# Designing a nanobody against endoribonuclease YbeY

The target is endoribonuclease YbeY from an unclassified Candidatus Omnitrophota bacterium.

Target sequence: MLSYRKNSNQVMITNRVSRYQIKKNRLERIVRNLLGQLGYRRTLLSLVFVSDDRLKCLNQKYLNHAWNTDVLAFSFRPVLQNRRRNKAEVSSTREAPRFLGELVISPQRAEVQAKHFQVPLQEELMRYVCHGILHLSGFSDQTKHERERMRRAENRLLNRAVGFQSVV

Starting nanobody, numbered sequentially along the chain: QVQLQESGGGLVQSGGSLRLSCAASRNSPFLAGMGWYRQAPGNQRELVASIVEGTNEFYVDSVKGRFTISRDIAENTVYLQMNSLNPEDTAVYYCKGISFRDGRQYDYWGKGTQVTVSS

Structure prediction before any mutation:
């Protein structure tokens, strides 16, 4: 008998920018599927859409060398000190998702960049989401080689994000 | 260099309240995100609540409606108000701070404060 693995990932979406009508249910479904394809289980991701001014304020306070000023990714994964602890703890967190982190995204910034690159807003916005998820997944973009790997992974995720054209 | 110091833990009866505080040292970089984690013996350290500057507070389901995270930016301090405590909340509570340097996230941890809830 084949065992199945239900998609137990959860995506919480907060839109702080009423000018953009984010289709939360559709975006949530797409991102949950992407998390599953990346191998995540029982994982919660928070997506927060904010104004460009708020994102700039965050950047001014903590970044002077941020590579991705269009997407901020805050990892909240638990610290694993050694593998011995994993053996004893499985049942205590069975029903609650682990918090992967929070992505902070400006749809306004995505709109500007989408016009610059001559792509739809929905594609650029989804690329920001994919980029953030990959950062939380351990991808880096500090070297040329890392940026090329990041871009390939983004493109693969975008190709699998069926229906993203209707998320805004 | 960054030192986080938790306070406010202790022993409390079921149904009681505690307020945890976590102060960052005065020479700390800006902490763009902060969170509270807890660890019971034999378990992994797990997130309880988090706060990111200018966005949201997040709570795990088991504490929603009972716990409140807040931040005093001027004092570089994060708080966890814990109401309606029950014995399952017994754990060491840790504060985490997040900063960024050169595009990398750096995590800073306090030493923890014990919370014990008796029946």

Every structure and binding outcome here is a computed prediction, and none comes from a measurement.

## 1. A32W

Problem: Assess whether the A32W variant is likely to gain or lose affinity for the target.

Solution: It is predicted to lose a great deal. In the starting design, A32 of the binder's CDR1 rests against the target's Y62 and F74. With tryptophan there, the complex cannot be modelled with confidence. A plausible reading is that a gap suited to a methyl group has no room for an indole ring. The starting design remains the current lead.

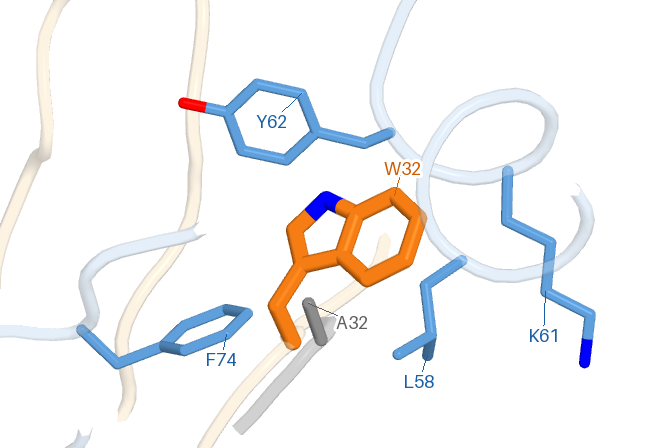
A32W beside target L58, K61, Y62 and F74, with the old side chain gray, the new one orange and the target's residues blue. Each close-up shows one of several predicted models, with close polar atoms joined by dashes; the text counts only contacts that most of the models share.

## 2. F100L

Problem: Judge the F100L variant: does predicted binding drop?

Solution: No, it climbs. F100 in CDR3 lies against target Y62, L63 and F74. Leucine gives up L63 but keeps the aromatic partners. Elsewhere, binder L47 now reaches target F76, and binder R104 meets target Q142. The smaller side chain is still hydrophobic and may let the surrounding surface settle more closely. This variant becomes the current lead.

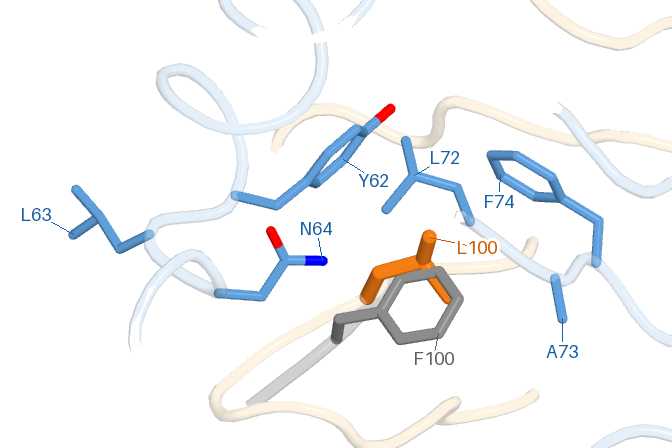
F100L with target Y62, L63, L72 and F74.

## 3. D102G

Problem: Does D102G make the binder bind better in the model?

Solution: No, predicted binding is far worse. The binder's D102, in CDR3, only grazes target L63, W67 and Q142. Glycine makes a backbone hydrogen bond to Q142, while binder R104 loses that same partner and binder N56 gains packing against target T14 and V48. These shifts do not explain so large a loss. D102 stays.

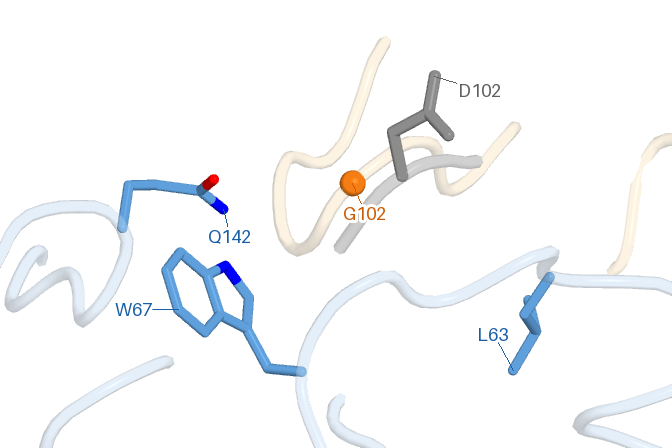
D102G with target L63, W67 and Q142.

## 4. F30R and S50A

Problem: What verdict would you give F30R together with S50A?

Solution: Unfavourable; predicted binding goes down. In CDR1, arginine keeps F30's packing against target K61 and Y62, but puts a positive charge near that lysine. In CDR2, alanine keeps S50's contact with target F76 and adds F99. Binder L47 loses target F76, and the hydrogen bonds from binder T55 to target R16 and binder K96 to target S75 disappear. Charge repulsion is a reasonable suspect, though the effects of the two mutations cannot be separated. Neither is kept.

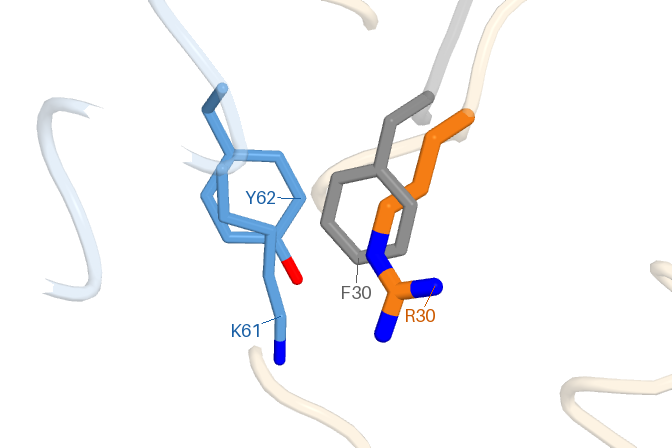
F30R with target K61 and Y62.

## 5. L100I

Problem: Assess whether the L100I variant is likely to gain or lose affinity.

Solution: It is predicted to lose heavily. Isoleucine touches target Y62 and F74 just as leucine does. In the binder's framework, L47 loses target F76, while Y37 gains it, W109 reaches target P78, and K96 bonds to the backbone of target R77. The contacts offer no clear cause. Isoleucine branches closer to the backbone, so shape may matter here as much as hydrophobicity. L100 stays.

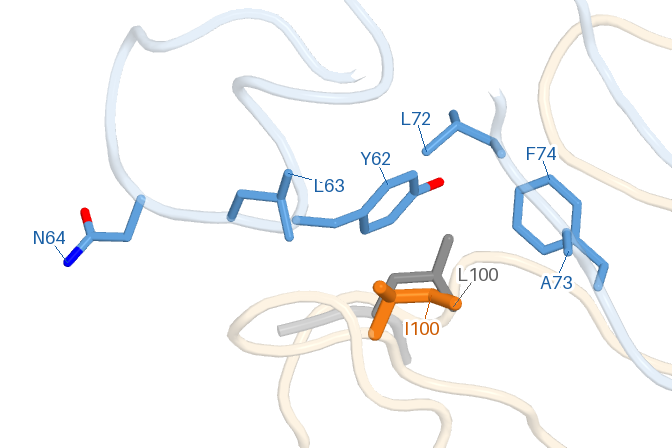
L100I with target Y62, L63, L72 and F74.

## 6. F30L

Problem: Judge the F30L variant: does predicted binding drop?

Solution: Yes, it drops. Leucine retains this CDR1 position's contacts with target K61 and Y62, and binder E53 gains packing and a hydrogen bond with Y62. However, binder L47 separates from target F76, and binder K96 loses its bond to the S75 backbone. Since this mutation adds no charge, a flat ring may simply suit the target's tyrosine and lysine better. The current lead keeps F30.

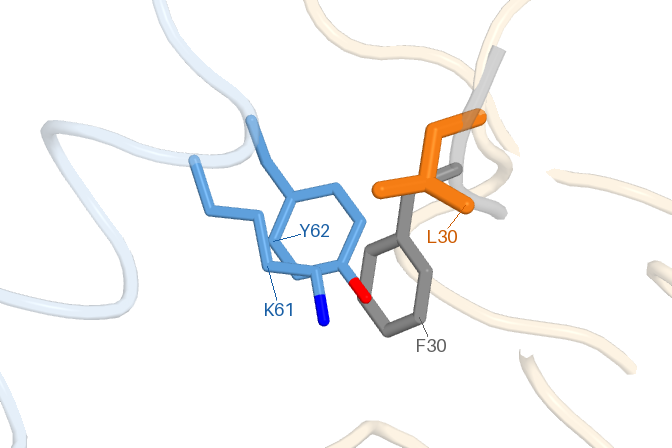
F30L with target K61 and Y62.

## 7. D102M

Problem: Does D102M improve modelled binding?

Solution: No, it is predicted to be far worse. Aspartate at this CDR3 position merely brushes target L63, W67 and Q142. Methionine might seem a good match for the leucine and tryptophan, yet the variant yields no reliable binding arrangement, leaving no new contacts to interpret. Hydrophobic neighbours do not guarantee a usable pocket. D102 is retained.

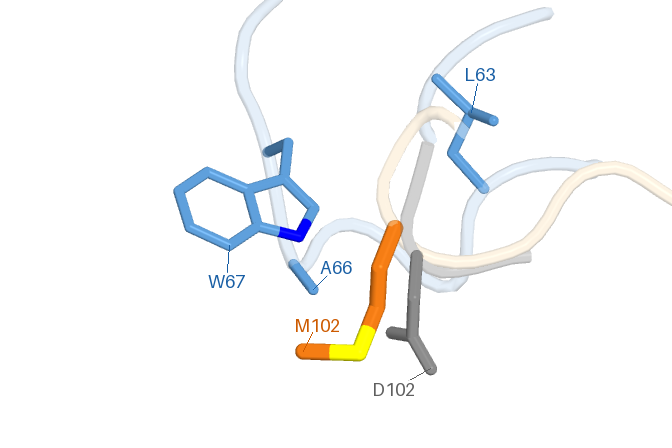
D102M with target L63, A66 and W67.

## 8. G33A and F58Y

Problem: What verdict would you give G33A combined with F58Y?

Solution: Favourable; predicted binding goes up. G33 in CDR1 hardly reaches target F74 and F76, whereas alanine's methyl group sits against F74. In CDR2, tyrosine preserves F58's packing with target L44 and F99. Filling a small hydrophobic gap could explain the gain, but the mutations arrive together, so neither can take the credit alone. Both enter the current lead.

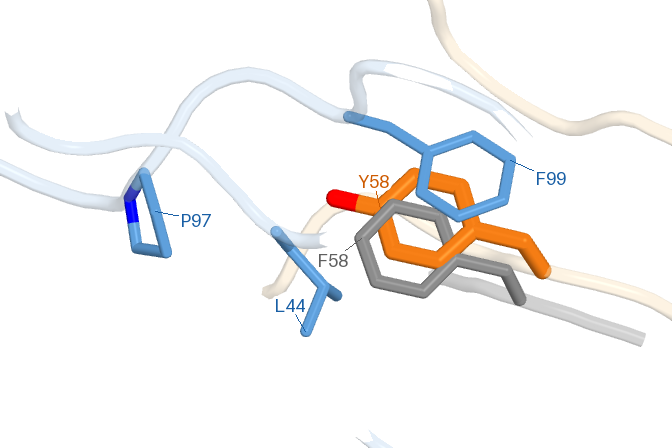
F58Y with target L44, P97 and F99.

## 9. V52I

Problem: Assess whether the V52I variant is likely to gain or lose affinity.

Solution: A large loss is predicted. V52 in CDR2 nestles against target F74, F76 and E102. Isoleucine keeps those partners, and binder Y58 gains contact with target M12. The extra carbon could be awkward in this particular lead, but the contacts themselves do not account for the loss. V52 stays.

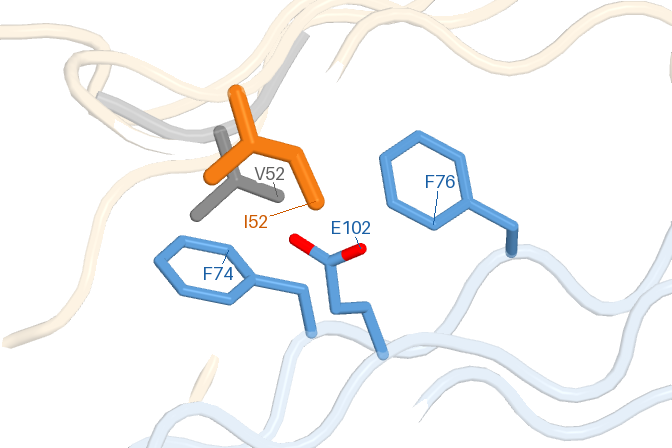
V52I with target F74, F76 and E102.

## 10. S50W and L100R

Problem: Judge the variant carrying S50W and L100R: does predicted binding drop?

Solution: Yes, steeply. In CDR2, S50 touches target F76, and tryptophan extends this to S46, F99 and E102. In CDR3, L100 lies against target L72 and F74; arginine trades L72 for L63 and bonds to the A73 backbone. Meanwhile, binder A33 loses target F74, L47 loses target F76, and K96 loses its bond to target S75. Bulk at binder position 50, charge at 100, or both may disturb the fit around the target's phenylalanines. Neither mutation is kept.

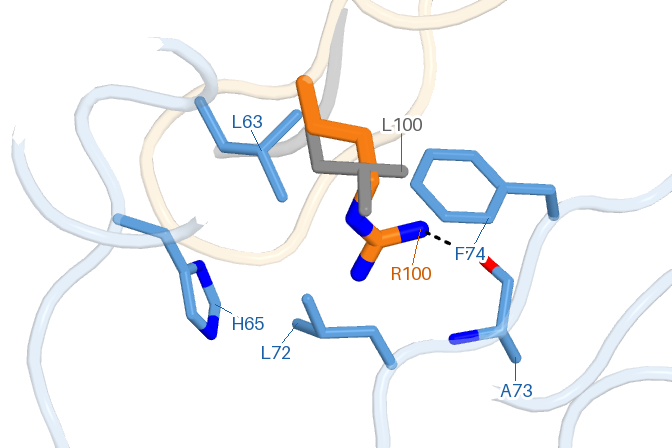
L100R with target L63, L72, A73 and F74.

## 11. Q105E

Problem: Does Q105E make the binder bind better in the model?

Solution: No, predicted binding is much worse. Q105 in CDR3 lies against target S75 and hydrogen-bonds to its backbone, and glutamate is modelled with the same contacts. They do not explain the result, but chemistry suggests a reason: a carboxylate costs more to strip of water than a neutral amide, and it gains no salt bridge here in return. Q105 stays.

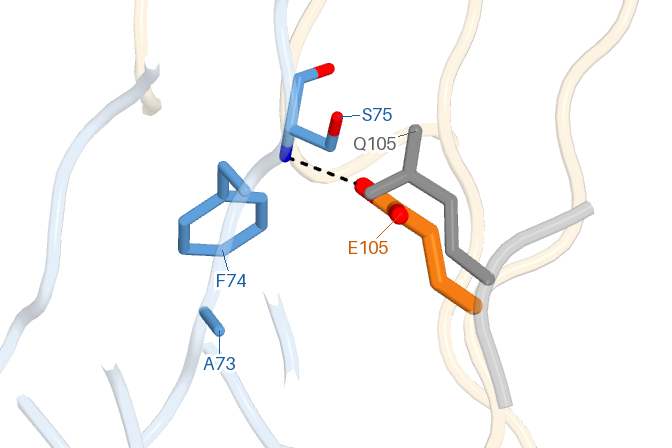
Q105E with target A73, F74 and S75.

## 12. T55I

Problem: What verdict would you give T55I for binding the target?

Solution: Favourable; predicted binding rises. T55 in CDR2 touches target V48 and V104 and hydrogen-bonds to E102. Isoleucine gives up that bond, keeps the backbone bond to target R16, and extends its packing to V50, R54 and L58. It probably fills this largely hydrophobic patch better than threonine.

Other binder residues adjust. N56 loses its bond to target T14 but settles against V48 and E102, and A33 reaches target F76. V52 loses target E102, and E53 loses target L58. T55I joins the current lead.

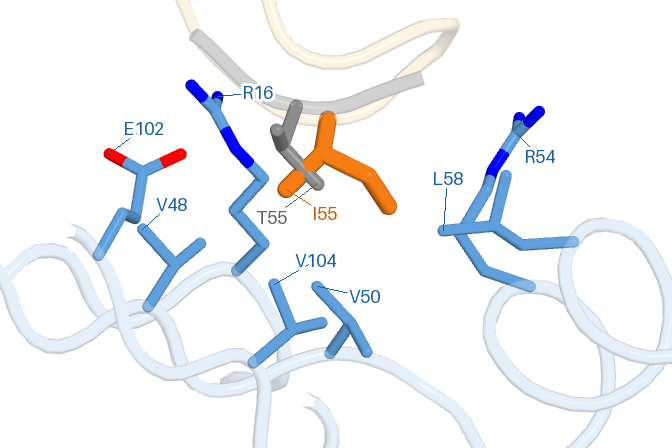
T55I with target R16, V48, V50, R54, L58, E102 and V104.

## 13. N56V

Problem: Assess whether the N56V variant is likely to gain or lose affinity.

Solution: It is expected to lose a lot. N56 in CDR2 hydrogen-bonds to target R16 and E102 while resting against V48 and E102. Valine keeps the packing but cannot make those bonds. Binder I55 also loses target V50 and V104, and Y58 loses target M12. An amide both donates and accepts hydrogen bonds, which probably suits this spot between opposite charges and helps seat the loop. N56 stays.

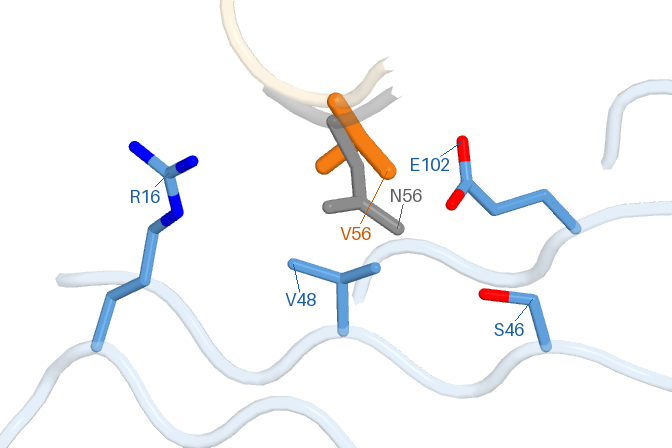
N56V with target R16, S46, V48 and E102.

## 14. V52I

Problem: Judge V52I in the lead that now carries T55I: does predicted binding drop?

Solution: No, it holds about steady. Valine now touches target F74 and F76, and isoleucine adds E102. The same mutation was very costly in variant 9, so the adjustment of CDR2 around I55 may have made room for it. With no clear gain, the current lead keeps V52.

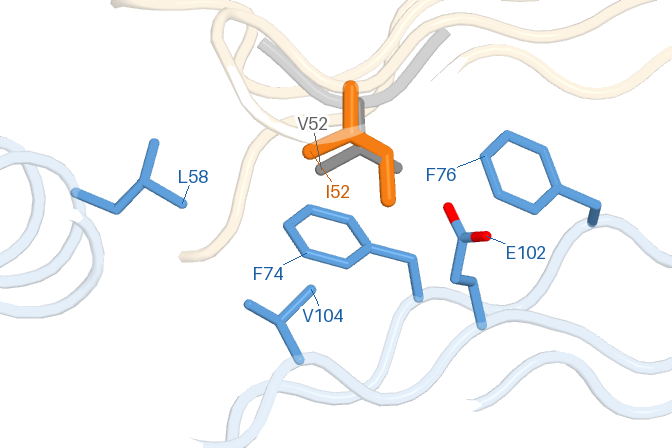
V52I with target L58, F74, F76, E102 and V104.

## 15. D102G

Problem: Does D102G improve modelled binding in the current lead?

Solution: No, predicted binding stays about the same. Binder D102 now has a backbone hydrogen bond to target Q142, which glycine reduces to a glancing contact. Variant 3 gained such a bond and fared far worse, so the bond is a poor guide to the outcome. The lead has since acquired G33A, F58Y and T55I, but the contacts do not show why glycine is now tolerated. D102 stays.

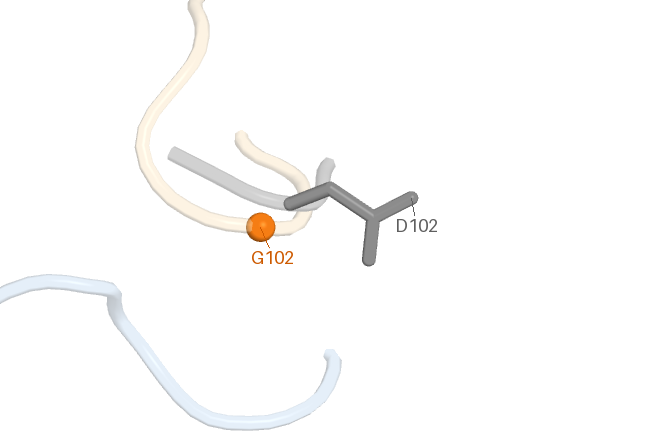
D102G, with no target residue near enough to be drawn.

## The final design

The best design is variant 12, carrying G33A, T55I, F58Y and F100L. It is predicted to bind far better than the starting nanobody, with a confidently modelled interface.

Final sequence: QVQLQESGGGLVQSGGSLRLSCAASRNSPFLAAMGWYRQAPGNQRELVASIVEGINEYYVDSVKGRFTISRDIAENTVYLQMNSLNPEDTAVYYCKGISLRDGRQYDYWGKGTQVTVSS

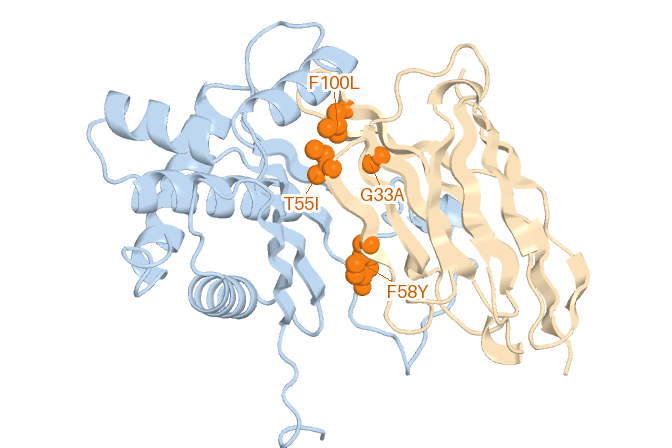
The whole final complex, with the target pale blue, the binder pale orange and the side chains that differ from the start as orange spheres.

## What this target wants

The predictions favor compact, mostly hydrophobic side chains around the target's F74 and F76, supplied by binder A32, A33, L47, S50, V52, I98 and L100. Leucine does better at 100 than phenylalanine or isoleucine. On either side, they favor phenylalanine at binder 30 against target Y62 and an aromatic ring at binder 58 against target M12, L44 and F99, although Y58 is supported only in combination with A33.

The target patch of V48, V50, L58 and V104 prefers isoleucine to threonine at binder 55. Polar partners appear to matter nearby and along the target's backbone: asparagine at binder 56 for target R16 and E102, and neutral glutamine at binder 105 for target S75. Binder Y37 and K96 add bonds to the backbone of target F76 and R77.

The predictions argue against tryptophan at binder 32, methionine at 102, valine at 56 and glutamate at 105. They also disfavor the pairs F30R with S50A and S50W with L100R, without isolating a culprit. V52I and D102G range from very costly to neutral depending on the rest of the binder, so each mutation is best judged in the design that will carry it.